Changing a minibinder against an RNase H type-1 domain-containing protein

The binder covers a mostly helical surface of the target, where methionine, leucine and aromatic side chains lie among polar and charged ones, with a loop at the edge. The target is an RNase H type-1 domain-containing protein from an unclassified Caudoviricetes virus, and the sequence used may be just one domain of it.

Target sequence: MIRSFSKSGSTSMLTDKEKAFNSYCLTNKEVSYNLMRIEMAVVQMSYYCNRSSDVTLTTDSSEVLDAIYTVLTNEGFKYSFNLPNKVLTISIF

Starting binder, 94 residues: GKEEAKKVLKELDKLFEKNFDRIWDQIQRILKSDSSKEEKIALVDKAMDELRKSFDKYYKKHGKKMSPLVKALYEAALNFLYRLLRLIRKPIEQ

A model of the two together, with the target as the first chain:
Amino acid sequence: MIRSFSKSGSTSMLTDKEKAFNSYCLTNKEVSYNLMRIEMAVVQMSYYCNRSSDVTLTTDSSEVLDAIYTVLTNEGFKYSFNLPNKVLTISIF
Amino acid sequence: GKEEAKKVLKELDKLFEKNFDRIWDQIQRILKSDSSKEEKIALVDKAMDELRKSFDKYYKKHGKKMSPLVKALYEAALNFLYRLLRLIRKPIEQ
Repeated sequence: MIRSFSKSGSTSMLTDKEKAFNSYCLTNKEVSYNLMRIEMAVVQMSYYCNRSSDVTLTTDSSEVLDAIYTVLTNEGFKYSFNLPNKVLTISIF
Repeated sequence: GKEEAKKVLKELDKLFEKNFDRIWDQIQRILKSDSSKEEKIALVDKAMDELRKSFDKYYKKHGKKMSPLVKALYEAALNFLYRLLRLIRKPIEQ
């Protein structure tokens, strides 16, 4: 289970990572939806003990991709994107 | 069998999309509202309750036919949507 999506706390202030996630997921519907789909892919990757997982994104918008990359980088994931097919490959190595 | 498993997955996708759309719309309305802090918190809590009820309805219908992976995906999607609601609830409480 990835830590960023299950993180909770009782602090009075959001961390920098929480602020970034908040800004992207609450302001851009496609970012939020694709991040949920990425969470599903990470769950599958963990369940099958696979080194990586592929997610076909609903868009190739550079704005959406940049936000997704920022979140994934903050969470320590490795990733690559096949633009013609809209396929994001995610790994933890 | 095969047709039933296919139906479970198809209805799971519908569950995720429907609830994502509803929760996202509810979040936008709450964030743009001029309601009091107390009213906004009540709206978030109502959205959480509606989310749980929607997921419970799916589980009651398909629960015995859900594989362990399907159950994990079900829980992960529910937790993601709860996280979105908690993200707006926390600042409102302050």

The binder meets the target through its helices 1 and 3. All structures and binding effects here are computed, not measured. Each mutant is made from and compared with the baseline, meaning the best design so far.

1. Phe16Arg changes a residue in binder helix 1 that rests on target Met40. Against the target, the mutant is a predicted improvement on the starting baseline. Arg16 reaches both Met36 and Met40, and neighbouring binder Glu17 now packs against and hydrogen-bonds to target Tyr33, although binder Leu81 and Leu84 lose their contacts with Met36 and Cys25. Arginine's long aliphatic stem probably suits the methionines while leaving its charge free to face water. The change is carried forward.

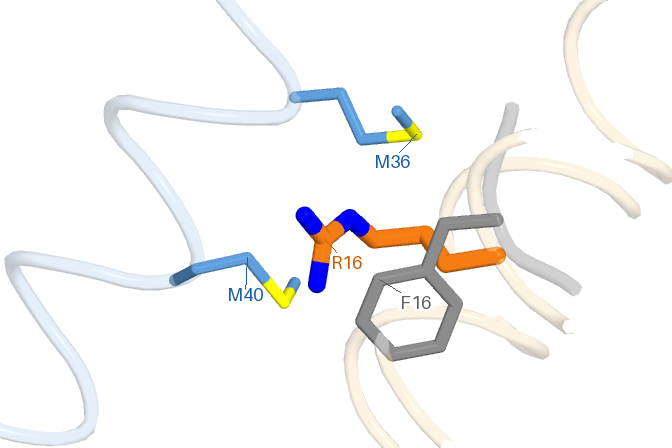
Phe16Arg beside target Met36 and Met40, with the old side chain in gray, the new one in orange and target residues in blue. Only one of the repeated predictions is pictured each time, with dashes for its possible hydrogen bonds; the description keeps to bonds found in a majority of the models.

2. Pro68Glu replaces a proline in binder helix 3 that lies against target Tyr47. Assuming the binder acquires it, the complex is expected to be less stable. Glu68 still touches Tyr47, so that contact does not explain the result. Elsewhere on the binder, Leu81 regains Met36, but Arg83 leaves target Phe5 and Arg16 approaches the like charge of target Arg37. The baseline keeps proline.

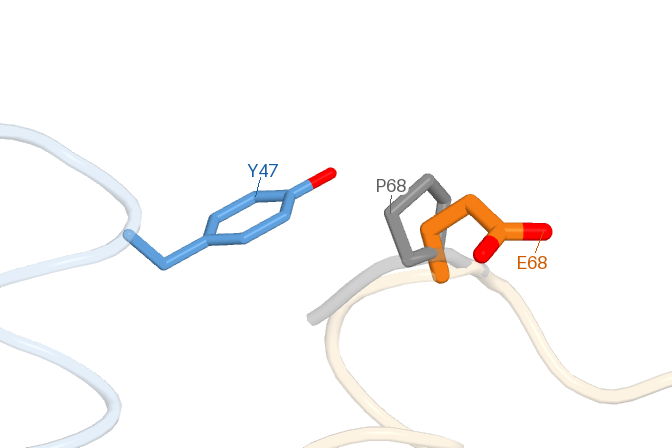
Pro68Glu next to target Tyr47.

3. Leu81Met and Arg83Gly come together in helix 3, where Leu81 only grazes target Met36 and Arg83 packs against target Phe5 and Phe21. What happens to predicted binding is that it goes down. Met81 makes fuller contact with Met36, but Gly83 has little left to offer Phe5 and loses Phe21. Removing a large side chain and putting flexible glycine into a helix is a plausible cause, though the two changes are not separated. Neither is kept.

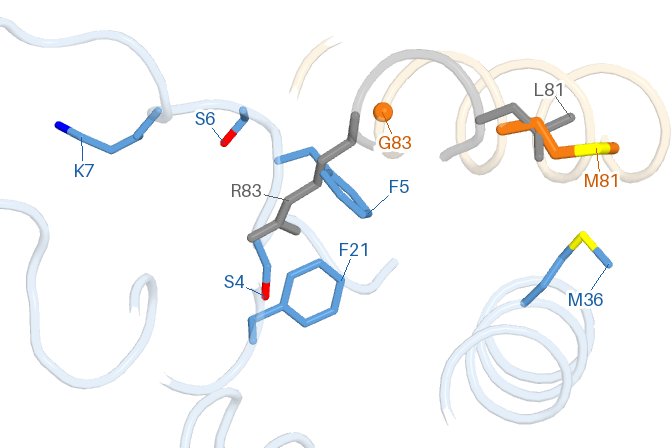
Leu81Met and Arg83Gly, with target residues including Phe5, Phe21 and Met36.

4. Phe20Tyr adds a hydroxyl to a helix 1 ring that sits among target Lys29, Ser32, Tyr33 and Met36. The mutant shows a loss in predicted affinity. Tyr20 hydrogen-bonds to Ser32 and the backbone of Lys29, yet the salt bridge from binder Asp21 to Lys29 disappears, as do the contacts of binder Trp24 and Gln28 with target Leu26. The site seems too snug to take the hydroxyl without disturbing the neighbours, so the new hydrogen bonds come at a price. Phe20 stays.

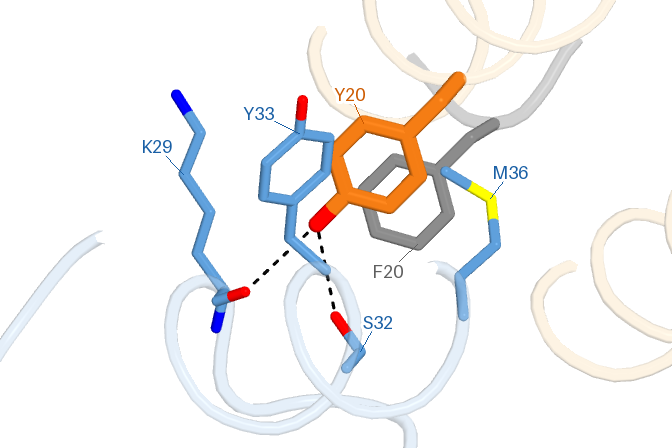
Phe20Tyr among target Lys29, Ser32, Tyr33 and Met36.

5. Phe20Trp puts a larger ring system at the same binder position, where phenylalanine contacts target Lys29, Ser32, Tyr33 and Met36. This mutant is computed to be a large regression from the baseline. It cannot be placed reliably on the target, so there are no new contacts to interpret. Taken with the tyrosine result, this suggests a site with little room for anything bigger than phenylalanine. The change is dropped.

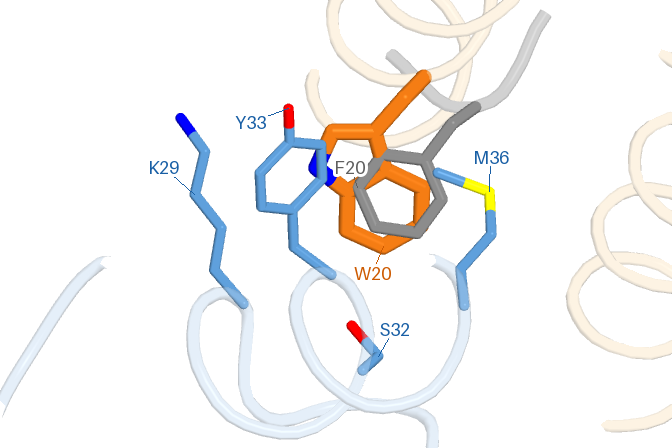
Phe20Trp with target Lys29, Ser32, Tyr33 and Met36.

6. Glu17Asp shortens the helix 1 side chain that packs against and hydrogen-bonds to target Tyr33, while Leu87Ile alters a helix 3 residue touching target Phe21, Asn22 and Leu26. With both changes, the complex is predicted to be more stable. Asp17 preserves both interactions with Tyr33, and Ile87 keeps Asn22 and Leu26 but gives up Phe21. Binder Phe80 adds target Ser32 and Leu81 regains Met36, though Arg16 is left near target Arg37. The more compact side chains may let the helices settle more closely, but neither can be credited alone. Both enter the baseline.

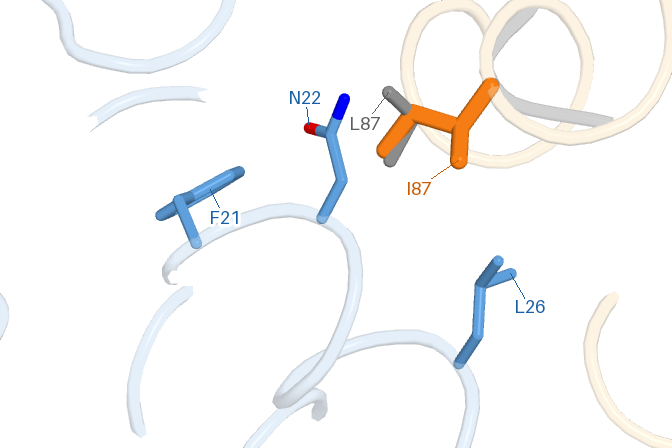
Leu87Ile beside target Phe21, Asn22 and Leu26.

7. Arg83Phe and Leu84Ile alter adjacent residues of helix 3. In the current baseline, Arg83 hydrogen-bonds to target Asn22 and the backbone of Phe5 and packs against Ser6 and Phe21, while Leu84 rests on target Cys25. Binding is predicted to go down. Phe83 contacts Phe5 and Leu26 without those hydrogen bonds, and Ile84 leaves Cys25, only brushing Leu26 and Ser32. Binder Gln28, Phe80 and Ile87 lose contacts too. Either the lost hydrogen bonds or isoleucine's branch close to the backbone could be responsible, and this mutant cannot tell them apart. The pair is dropped.

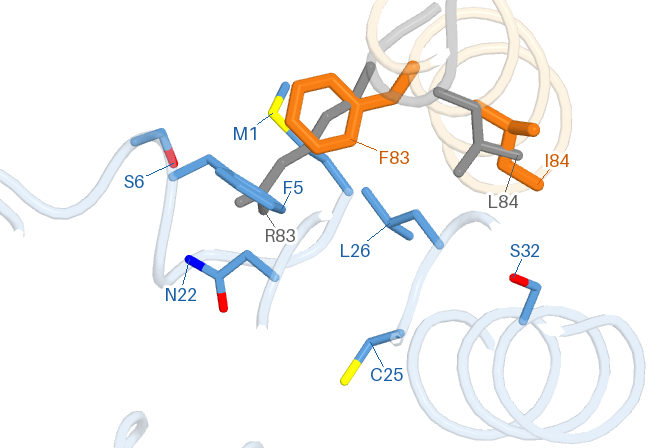
Arg83Phe and Leu84Ile, with target residues including Phe5, Asn22, Cys25 and Leu26.

8. Leu69Trp and Asn79Tyr bring two aromatic rings into helix 3. Leu69 nestles against target Gln44, Tyr47 and Tyr48, whereas Asn79 hardly reaches target Ser6. The mutant shows a large loss in predicted affinity. No dependable arrangement of the complex emerges. Crowding at the already well-packed position 69 is a reasonable guess, but Tyr79 may contribute as well. The baseline is unchanged.

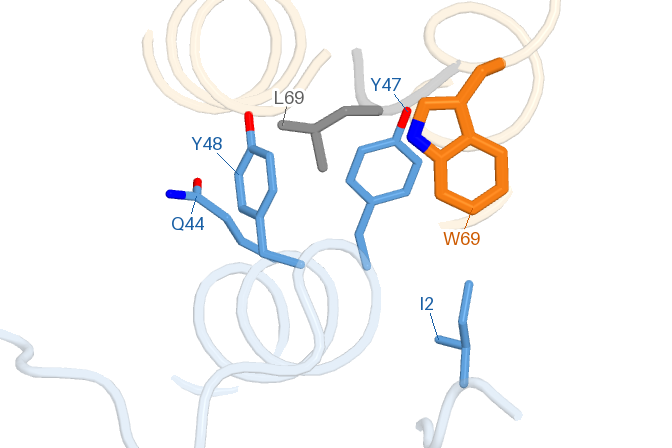
Leu69Trp laid onto the earlier design's pose, near target residues including Gln44, Tyr47 and Tyr48.

9. Pro68Glu returns, now on the baseline that carries Asp17 and Ile87, where the proline still lies against target Tyr47. The prediction is again a regression. Glu68 retains Tyr47 and nothing else visibly shifts, so the contacts offer no explanation. The same result in two backgrounds suggests that proline itself matters, perhaps by stiffening the backbone or by presenting an uncharged ring to the tyrosine. Pro68 stays.

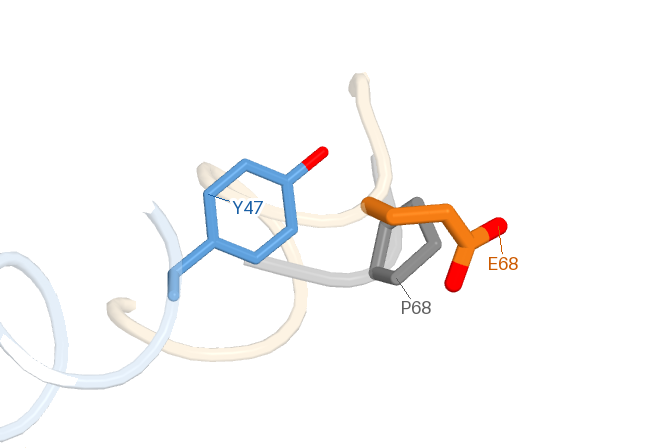
Pro68Glu on the updated baseline, beside target Tyr47.

10. Leu31Lys changes a helix 1 residue with no consistent target contact, and Ile88Leu changes a helix 3 residue that packs against target Leu26. Assuming the binder acquires both, the complex is expected to be about as stable as before. Lys31 hydrogen-bonds to the backbone of Leu26 and binder Ile27 picks up contact with that residue, while Leu88 only skims it. The gains and losses around Leu26 may cancel, or may each be small. Neither change is adopted.

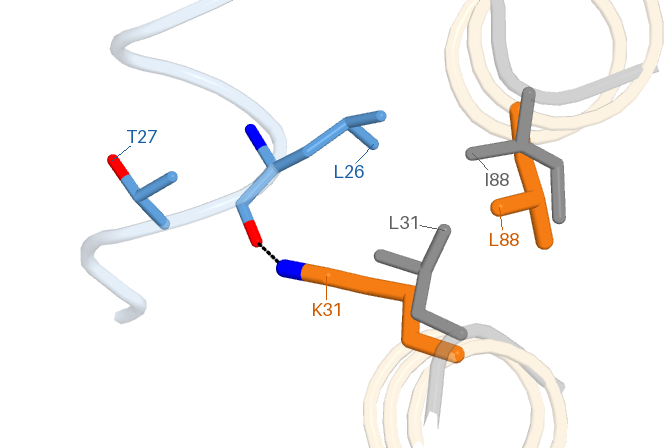
Leu31Lys and Ile88Leu near target Leu26 and Thr27.

11. Val70Leu enlarges a helix 3 side chain that has no lasting contact with the target. Predicted binding stays roughly put. Leu70 makes no lasting contact either, so the extra carbon presumably has nothing on the target to act on, even though its neighbour Leu69 sits in the interface. The baseline keeps valine.

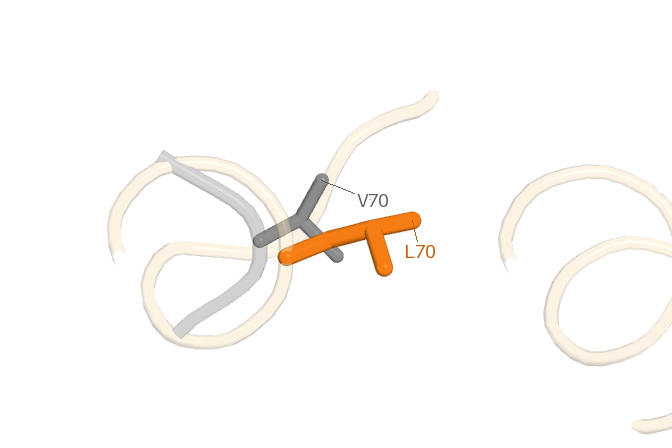
Val70Leu, with no target residue close enough to be drawn.

12. Leu69Tyr and Phe80Met change two well-packed residues of helix 3. Leu69 contacts target Gln44, Tyr47 and Tyr48, and Phe80 contacts target Phe21, Ser32, Leu35 and Met36. Here the predicted affinity shows a large loss. Tyr69 keeps its partners and adds a hydrogen bond to Gln44, but Met80 touches only Met36 and Glu39. Binder Arg83 also loses Phe21, and Leu84 loses Cys25. Methionine probably fails to fill the hydrophobic space that the ring occupied. Still, both mutants with an aromatic residue at 69 fare much worse, so Tyr69 may share the blame. Both changes are dropped.

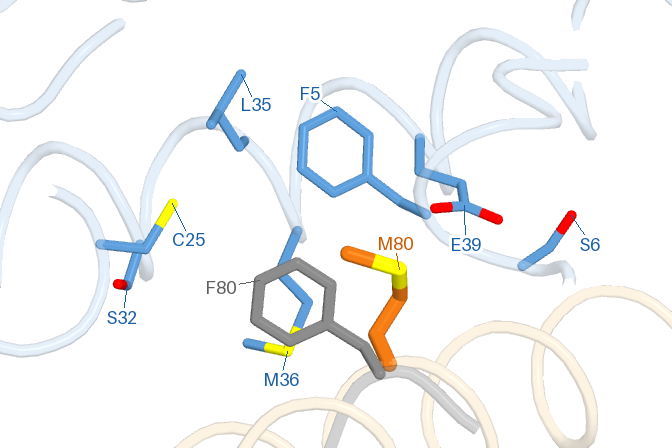
Phe80Met, with target residues including Ser32, Leu35, Met36 and Glu39.

13. Ala72Lys lengthens a helix 3 residue that lightly touches target Val43. Against the target, the computed result is essentially no change from the baseline. Lys72 reaches over to pack against target Tyr47. A flexible side chain lying on a tyrosine may gain about as much from contact as it loses in freedom of movement. Alanine is retained.

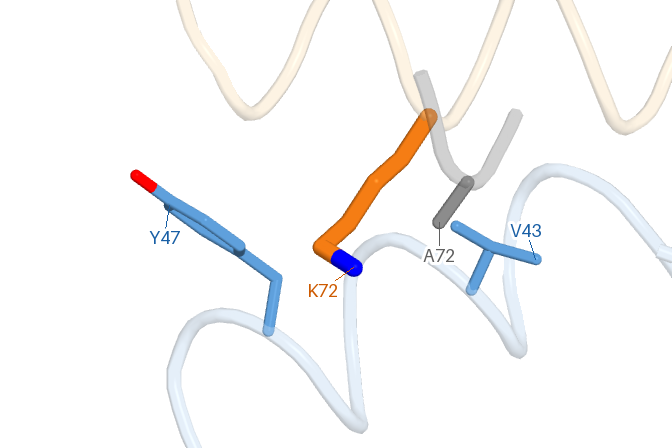
Ala72Lys near target Val43 and Tyr47.

14. Leu31Lys is now made alone, again replacing a helix 1 leucine that does not consistently touch the target. The complex is predicted to be about as stable as before. This time Lys31 merely grazes target Leu26. Binder Leu84 gains contact with Leu26, while Gln28 and Ile88 lose theirs. Contacts at this edge appear interchangeable, and the similar outcome of mutant 10 suggests that Ile88Leu also has little effect. The baseline stands.

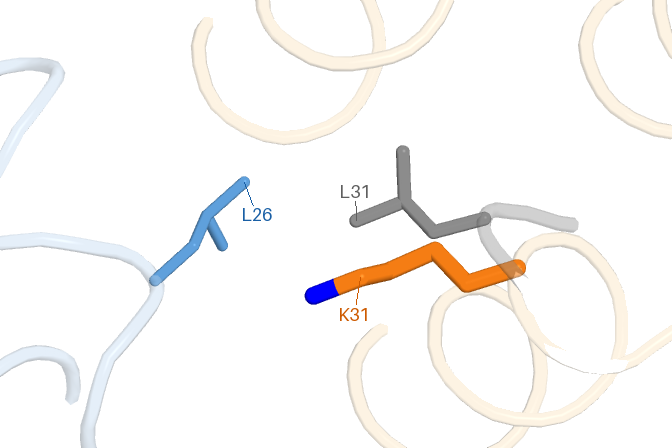
Leu31Lys next to target Leu26.

15. Asp21Glu and Lys90Arg both preserve charge. Asp21 in helix 1 forms a salt bridge with target Lys29, and Lys90 in helix 3 lies against target Ser12. With the pair in place, modelled binding stays about where it was. Glu21 maintains the salt bridge, and Arg90 trades the Ser12 contact for a hydrogen bond to the backbone of target Thr11. These polar contacts seem able to absorb small differences in side-chain length. Neither change is carried forward.

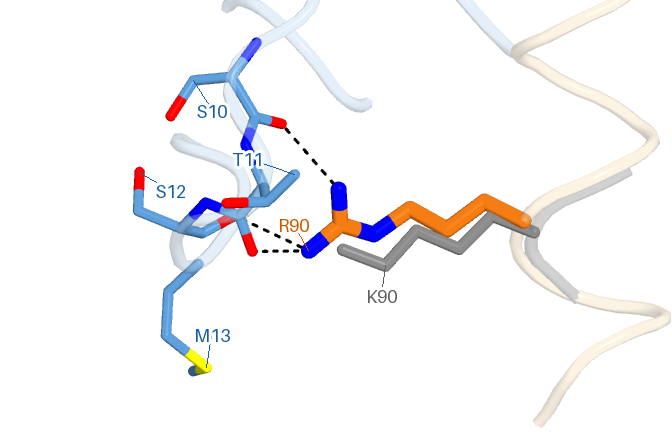
Lys90Arg beside target Ser10, Thr11, Ser12 and Met13.

16. Arg83Phe is made alone, replacing the helix 3 arginine that hydrogen-bonds to target Asn22 and the Phe5 backbone and packs against Ser6 and Phe21. The mutant shows no real change in predicted affinity. Phe83 lies against Ser6, Phe21, Asn22 and Cys25, while binder Phe80 loses Phe21 and Ser32. Packing by a large ring can apparently stand in for arginine's hydrogen bonds, which glycine could not offer. This points to Leu84Ile, alone or in combination with Phe83, as the likely cause of the loss in mutant 7. Arg83 remains.

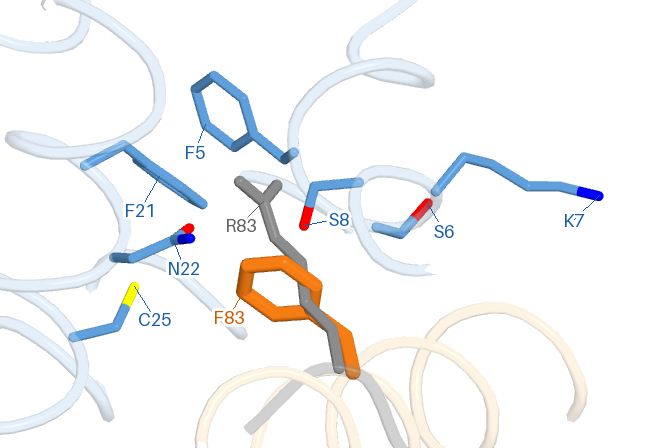
Arg83Phe, with target residues including Ser6, Phe21, Asn22 and Cys25.

The best design overall is mutant 6, which carries Phe16Arg, Glu17Asp and Leu87Ile. It is predicted to bind better than the starting design, and its interface is modelled with confidence.

Final binder: GKEEAKKVLKELDKLRDKNFDRIWDQIQRILKSDSSKEEKIALVDKAMDELRKSFDKYYKKHGKKMSPLVKALYEAALNFLYRLLRIIRKPIEQ

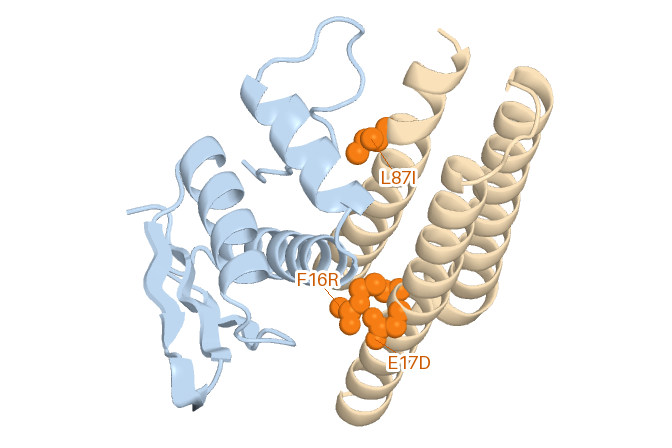
The whole final complex, with the target in pale blue, the binder in pale orange and the side chains that differ from the start as orange spheres.

On binder helix 1, the predictions favor phenylalanine at 20, fitted among target Lys29, Ser32, Tyr33 and Met36, and arginine over phenylalanine at 16, lying across target Met36 and Met40. They keep acidic residues at 17, for a hydrogen bond to target Tyr33, and at 21, for a salt bridge to target Lys29. Binder Trp24 and Gln28 extend this face toward target Asn28 and Leu26, but neither was varied.

On helix 3, the favored design is largely hydrophobic. It has Pro68 and Leu69 at target Tyr47, the unvaried Leu73 and Ala77 on Met40, Phe80 against Phe21, Leu35 and Met36, Leu84 on Cys25, and Ile87 against Asn22 and Leu26. Ile87 is supported only as a pair with Asp17. Position 83 appears to need a large side chain, either arginine or phenylalanine, while the changes tried at 31, 70, 72, 88 and 90 make little predicted difference.

The clearest changes to avoid are a larger ring at 20 and glutamate at 68. Aromatic residues at 69, methionine at 80, glycine at 83 and isoleucine at 84 are also suspect, though each was tested only alongside another change. Overall, the predictions favor preserving the close fit of the nonpolar side chains, and an added hydrogen bond does not by itself mark a better design.